# Fitting a minibinder to the loops of a fungal lectin domain

How can a small helical protein grip a surface made largely of loops, where nonpolar side chains lie among exposed backbone groups? Burying the side chains is favorable, but backbone groups that lose water need new hydrogen-bond partners. This site on a Ricin B lectin domain-containing protein from Rhizoctonia solani poses that problem.

Target sequence: MSLKPGIYELQNVENQQWAGVGGVPAMDPPPPVNLKGVPDIMKANFRFVHQVGDYYHILIPGMDKSEIRSQDDTVKVIPFSSRQTWIVKSVEKDSYYIKDPESGGYWTLVESTDPWGTQIRLEPTTRSLSQVWKFSISLGPVVQISDA

Starting binder, 63 residues: MTETEKYRKRAEELLKEYDKNPKAAVPKIIEFLDGFIVFNITEENAPLKAKYIYKVAKKLEKQ

A model of the two together, with the target as the first chain:
């Protein structure tokens, strides 16, 4: 079942952490930042804009000058970069894989003792739920692209 | 003092102020959070987000 375009919160099915950027200091000029697993209170919103088939652009509301891109087998939010397309493939109701069409790597989150949380990595398919993301529709007024 | 140490100390100070006078502390906590990449800040969730930053900064100081 294809993902309906919209704004979502993404929760990793294996470890229950959410996709986010975590409270890193804001800088000027802004640096690339890692997309990582964070607790519920720190989760980000993600706008999925349908392109064709299972292909989507993925944006973070409030970071309009940044793009979610693959870099060094990780997923990063990179300012002033070109837009990347991602494959979003259904697993079951409300659960999806997110895949880089170029490298073939899947958004993967494994548990770690890193105090900032674990970077979302691009890894070949595995049999673990660490590559499965539950999408929850974000309905709050903050989805009106609040600035961070 | 390192930048991480500065953030930890400020977060700790604000969270202690919050325990004593939440209404006065919340605007200061929101201002503190504006120095970070943090989304969906509300008066209700601001102290929780600051507590997260405090915990992470504290762990980074021990590495």
């Amino acid at each position: 079942m294809s993902l309906k375009p919209g704004i979502y919160e993404l929760q990793n099915v294996e470890n229950q952490q959410w996709a986010g950027v975590g409270g890193v200091p804001a800088m000027d000029p802004p640096p690339p930042v890692n997309l990582k697993g964070v607790p519920d209170i720190m989760k980000a919103n993600f706008r999925f804009v349908h392109q064709v088939g299972d292909y989507y652009h993925i944006l973070i509301p409030g970071m309009d000058k940044s793009e979610i891109r693959s870099q060094d087998d990780t997923v990063k939010v990179i300012p002033f970069s070109s837009r990347q397309t991602w494959i979003v493939k259904s697993v079951e109701k409300d659960s999806y894989y997110i895949k880089d069409p170029e490298s073939g790597g899947y958004w993967t989150l494994v548990e770690s003792t890193d105090p900032w949380g674990t970077q979302i990595r691009l890894e070949p398919t595995t049999r673990s739920l660490s590559q499965v993301w539950k999408f929850s529709i974000s309905l709050g007024p903050v989805v009106q692209i609040s600035d961070a | 003092m390192t930048e991480t140490e500065k953030y930890r100390k400020r977060a700790e100070e604000l969270l202690k102020e919050y325990d004593k006078n939440p209404k006065a502390a919340v605007p200061k906590i929101i201002e503190f959070l504006d120095g970070f990449i943090v989304f969906n800040i509300t008066e209700e969730n601001a102290p929780l987000k600051a507590k997260y930053i405090y915990k992470v900064a504290k762990k980074l100081e021990k590495q």

All structures and binding effects here are computed estimates that no experiment has tested. Each trial mutates the working design, the best binder so far. Target residues are always labelled as such, and all others belong to the binder.

## The binding loop and neighboring helices

Problem: Loop residue F39 lies against target V21, A44, I60 and M63. Would F39V be worth keeping for binding purposes?

Solution: Yes, predicted binding improves, and F39V enters the working design. Valine still reaches target V21, A44 and M63 but gives up I60. This nonpolar patch may accommodate a compact side chain more easily than a ring.

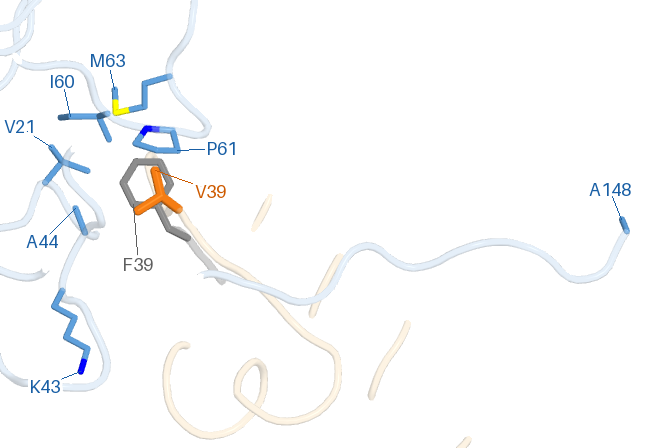
F39V near target V21, A44, I60 and M63, with the old side chain gray, the new one orange and target residues blue. Throughout, dashed lines are the polar contacts of just the one model drawn; the text follows the consensus of the predictions, so the two can differ.

Problem: Y52, on helix 3, rests against target P39 and M42. Is the binder improved by Y52L?

Solution: It appears not; predicted binding is far worse, and no reliable bound arrangement emerges. Leucine lacks both the flat ring and the hydroxyl, and either could matter.

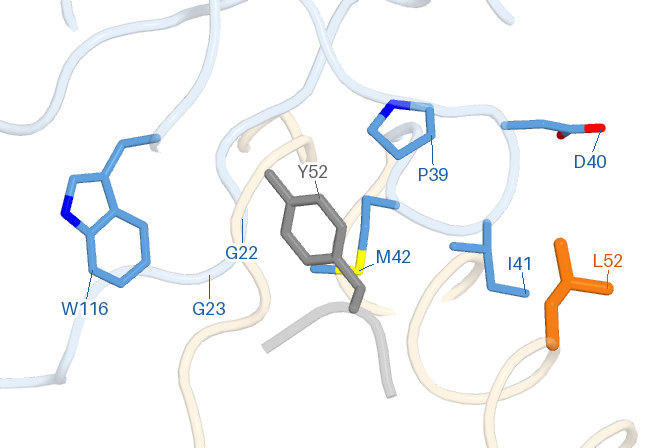
Y52L overlaid on the earlier design's pose, near target P39, M42 and W116.

Problem: Y7 on helix 1 touches target P25, loop residue F36 covers target G23, V24 and P25, and I53 on helix 3 grazes target G23. How do Y7F, F36L and I53Y together change affinity?

Solution: They are predicted to lower it greatly, leaving the binder's placement uncertain. Losing the ring at 36 or crowding position 53 could be responsible, but the effects cannot be separated.

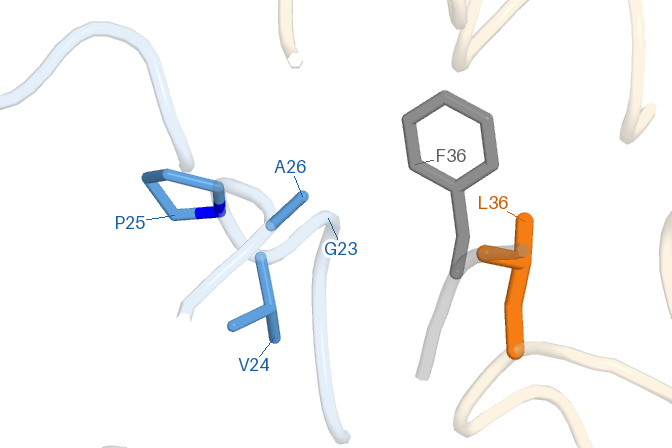
F36L beside target G23, V24, P25 and A26.

Problem: L48, on helix 3, leans on target I41. Does L48V affect how the binder binds?

Solution: It seems to: modelled binding weakens. Valine still meets target I41, but V39 loses target V21. A shorter side chain, less suited to a helix, may subtly alter how the binder sits.

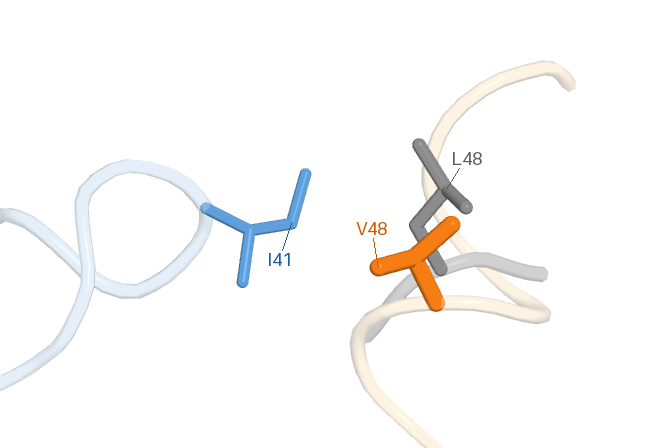
L48V beside target I41.

Problem: Loop residue V38 contacts target M42. What does V38Y do to binding?

Solution: It greatly weakens predicted binding. Tyrosine reaches target V21, I60, M63 and V77, and Y52 gains target W116, but V39 loses target V21, A44 and M63. The ring apparently displaces its neighbor from that patch.

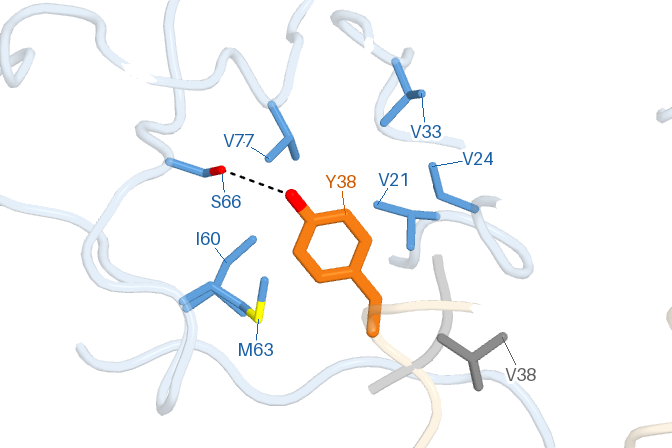
V38Y among target V21, I60, M63 and V77.

Problem: Y7 touches target P25, while I53 brushes target G23. Would Y7A with I53V be worth adopting?

Solution: No, computed binding declines steeply. Alanine makes no lasting contact, while V53 still grazes target G23. Y52 gains target G22, and V39 loses target V21. Trimming both side chains may remove support for the interface, though neither is tested alone.

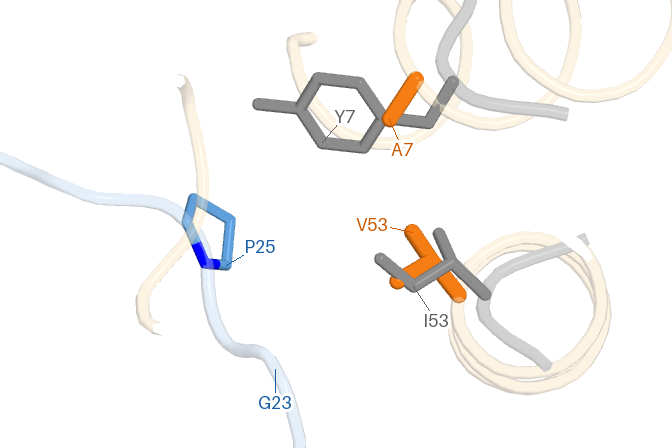
I53V and Y7A with target G23 and P25.

Problem: Along helix 3, L48 meets target I41, Y52 meets target P39 and M42, and L60 meets target P115 and W116. Is the binder improved by combining L48A, Y52G and L60Q?

Solution: It appears not; predicted binding worsens greatly, with no dependable model of the complex. The mutations remove much nonpolar surface, and glycine may also loosen the helix.

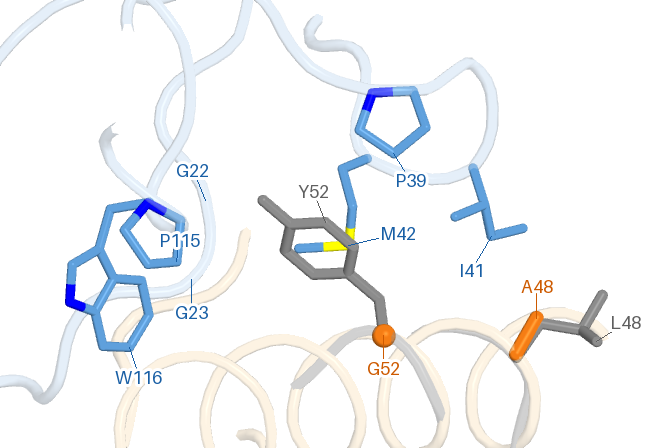
Y52G and L48A overlaid on the earlier design's pose, near target P39, I41 and M42.

Problem: G35, on helix 2, shares a backbone hydrogen bond with target A26, and Y52 contacts target P39 and M42. How do G35W and Y52F change affinity?

Solution: Expected affinity falls sharply, and the binder cannot be placed reliably. Tryptophan may obstruct the close backbone approach that glycine allows, or the missing tyrosine hydroxyl may matter.

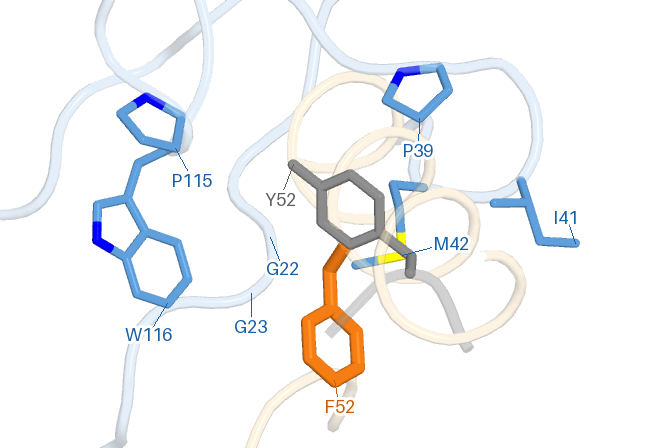
Y52F overlaid on the earlier design's pose, near target P39, M42 and W116.

## The loop and the binder's C-terminal end

Problem: Loop residue I37 touches target V24, A26 and V33, with a backbone hydrogen bond to target V24. Terminal Q63 touches target P115. Do I37V and Q63S affect binding?

Solution: They seem to: predicted binding improves, and both join the working design. V37 contacts target V21, V24, A26 and M63, and pairs its backbone with target G23 and V24. S63 has no persistent contact. The smaller valine may let the backbones settle together, although its contribution is not isolated.

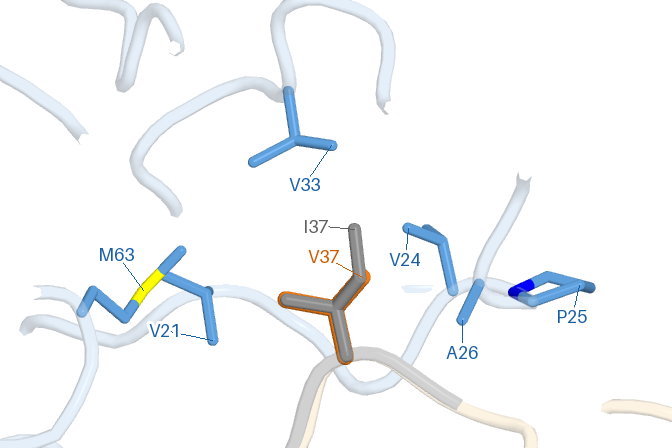
I37V among target V21, V24, A26, V33 and M63.

Problem: F36 covers target G23, V24 and P25. On helix 3, K59 touches target P115, and L60 touches target P115 and W116. What do F36I, K59N and L60V do to binding?

Solution: They weaken modelled binding severely. I36 trades the ring's packing for a backbone hydrogen bond with target V24, N59 disengages, and V60 retains its partners. N40 gains a hydrogen bond to target N45, but V37 loses target V21 and its bond to target G23. Y52 also loses a hydrogen bond that the working design makes to the backbone of target W116. The disturbance appears to spread beyond the mutated positions.

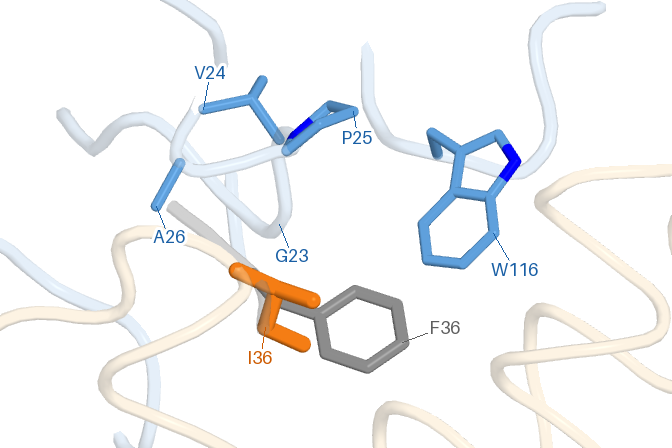
F36I near target G23, V24, P25 and W116.

Problem: Loop residue E44 has no consistent target contact. Would E44Q be worth keeping?

Solution: Not especially; predicted binding barely changes, so E44 stays. Glutamine also finds no regular partner, suggesting that this charge matters little to the interface.

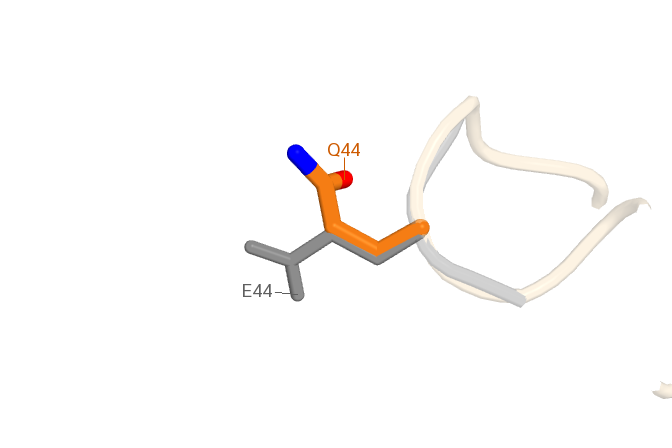
E44Q, with no target residue close enough to draw.

Problem: Y7 touches target P25. On helix 3, V56 meets target P115 and W116, while A57 has no stable target contact. Is the binder improved by Y7R, V56A and A57L?

Solution: It appears so: computed binding improves, and the working design takes all three. R7 and A56 preserve their predecessors' contacts, while L57 and F36 now reach target W116. Shifting bulk from 56 to 57 may enclose that tryptophan better, but the gain belongs to the whole set.

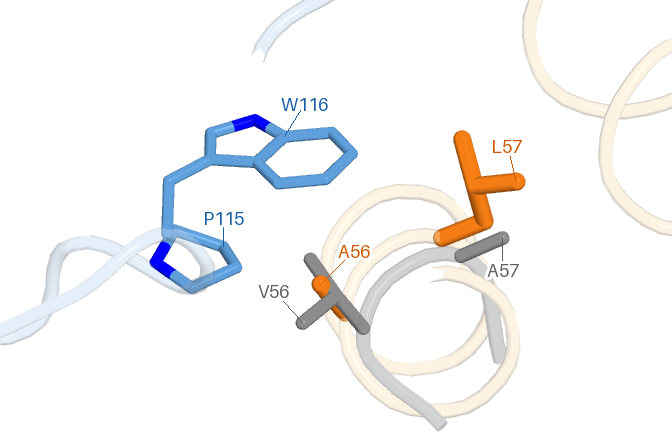
V56A and A57L beside target P115 and W116.

## The face of helix 3 and contacts around target P25

Problem: F36 contacts target G23, V24, P25 and W116, and L57 also meets target W116. K49, on helix 3, touches target M42 and hydrogen-bonds to the backbone of target I41. How do F36M, K49V and L57Y change affinity?

Solution: Predicted affinity drops greatly, and the binder shifts. M36 exchanges packing for a backbone bond with target V24, V49 keeps only target M42, and Y57 stays against target W116. V37 trades target V21 for M42, and V38 gains target V21 and M63. R7 leaves target P25, and G35 loses its bond to target A26. The new contacts apparently cannot compensate for the lost ones.

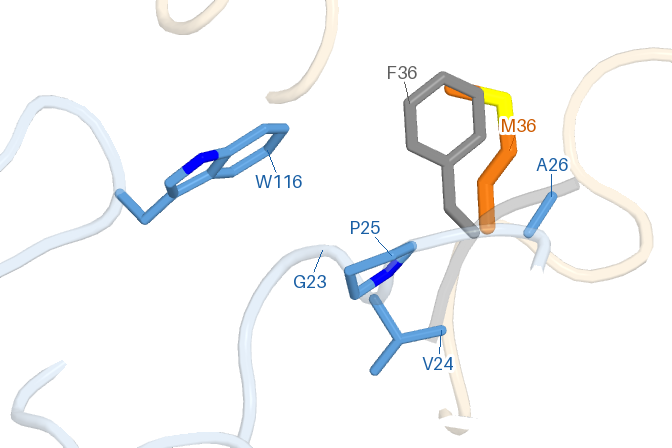
F36M near target G23, V24, P25 and W116.

Problem: F36 spans target G23, V24, P25 and W116, I53 now meets target W116, and L60 meets target P115. Do F36W, I53T and L60F affect binding?

Solution: They seem to: modelled binding is far weaker, without a trustworthy bound structure. Larger rings may crowd the interface, or polar threonine may suit target W116 poorly.

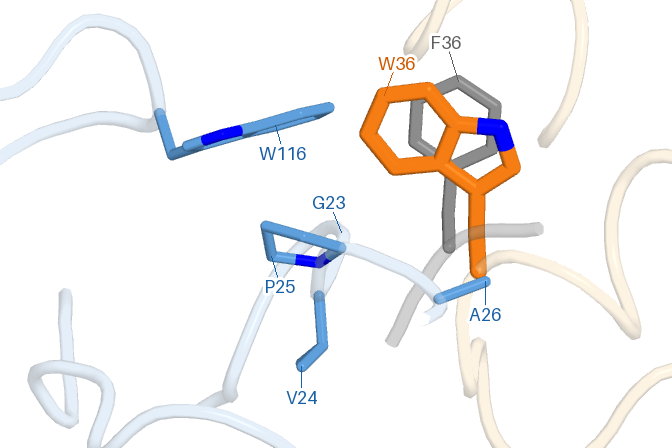
F36W beside target G23, V24, P25 and W116.

Problem: N45, on helix 3, skims target I41. Y52 rests on target P39 and M42 and hydrogen-bonds to the backbone of target W116. What do N45F and Y52F do to binding?

Solution: They greatly weaken predicted binding, and the binder's position becomes uncertain. Both combinations containing Y52F fare badly, suggesting a role for the hydroxyl, but each also introduces a bulky ring elsewhere.

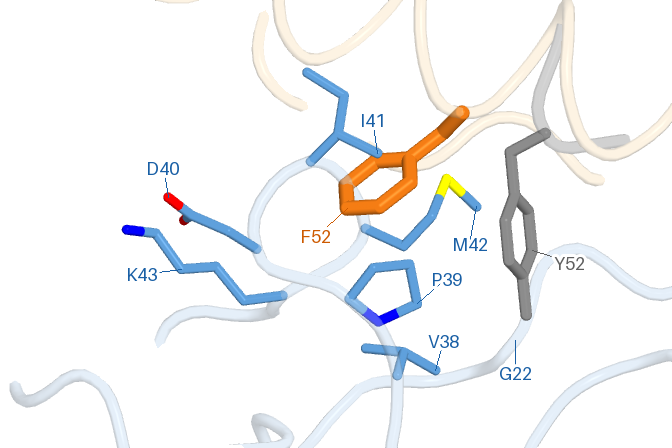
Y52F overlaid on the earlier design's pose, near target P39, I41 and M42.

Problem: K49 lies along target M42 and hydrogen-bonds to the backbone of target I41. Would K49S be worth adopting?

Solution: No, expected binding declines sharply, and no convincing complex emerges. Serine is probably too short to replace either lysine's packing or its hydrogen bond.

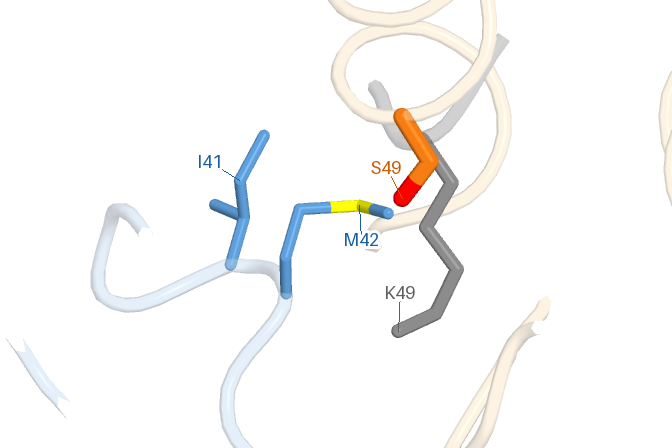
K49S beside target I41 and M42.

Problem: V37 touches target V21, V24, A26 and M63 and pairs its backbone with target G23 and V24. L48 meets target I41. Is the binder improved by V37L with L48I?

Solution: It appears not; predicted binding is much worse. I48 still meets target I41. L37 keeps the backbone bonds but exchanges target V21 and M63 for V33, resembling the earlier isoleucine. Extra bulk at 37 or branching near the backbone at 48 may spoil the fit.

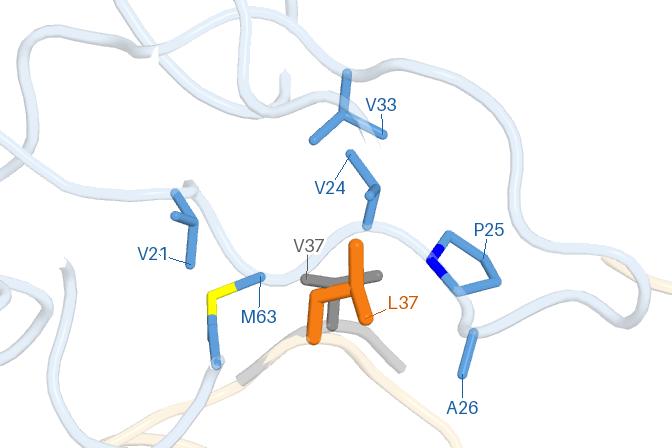
V37L among target V21, V24, A26, V33 and M63.

Problem: R7 rests against target P25. How does R7K change affinity?

Solution: It is predicted to leave affinity about the same, so R7 stays. Lysine only grazes target P25, suggesting that close packing here is dispensable in this design.

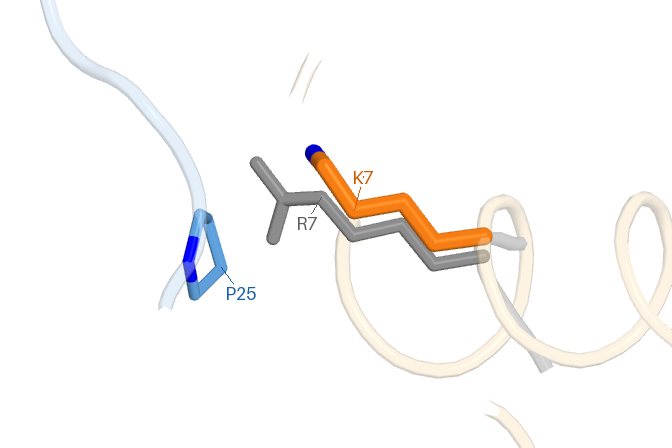
R7K beside target P25.

## The whole interface

The best design carries Y7R, I37V, F39V, V56A, A57L and Q63S. It is predicted to bind far better than the start, with a confidently modelled interface.

Final sequence: MTETEKRRKRAEELLKEYDKNPKAAVPKIIEFLDGFVVVNITEENAPLKAKYIYKALKKLEKS

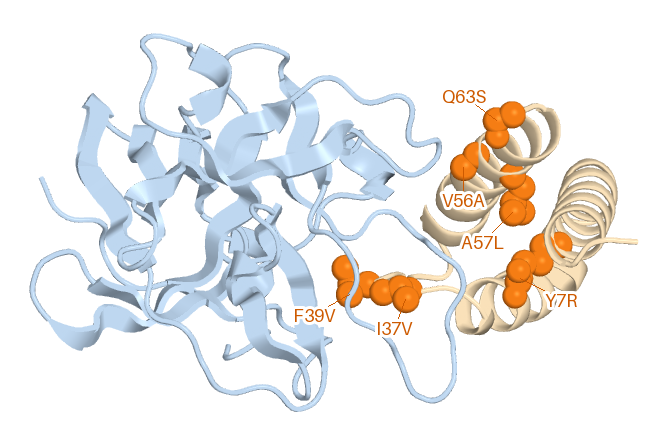
The final complex, with the target pale blue, the binder pale orange and side chains that differ from the start as orange spheres.

The predictions favor a binder that answers this target's exposed backbone with hydrogen bonds: G35 to target A26, V37 to target G23 and V24, and N40 to target K43. They favor compact valines at 37 through 39, beside a phenylalanine at 36 that bridges target P25 and W116, although position 36 changes only in combinations.

On helix 3, they favor leucine at 48 against target I41, with a long lysine at 49 and an aromatic tyrosine at 52 that each combine packing with a hydrogen bond to target backbone. I53, a small A56, L57, K59 and L60 supply hydrocarbon surface around target P115 and W116. Modest swaps at 7 and 44 appear tolerated. The predictions argue against aromatic bulk at 38 or 39, shortening 48 or 49, and replacing Y52.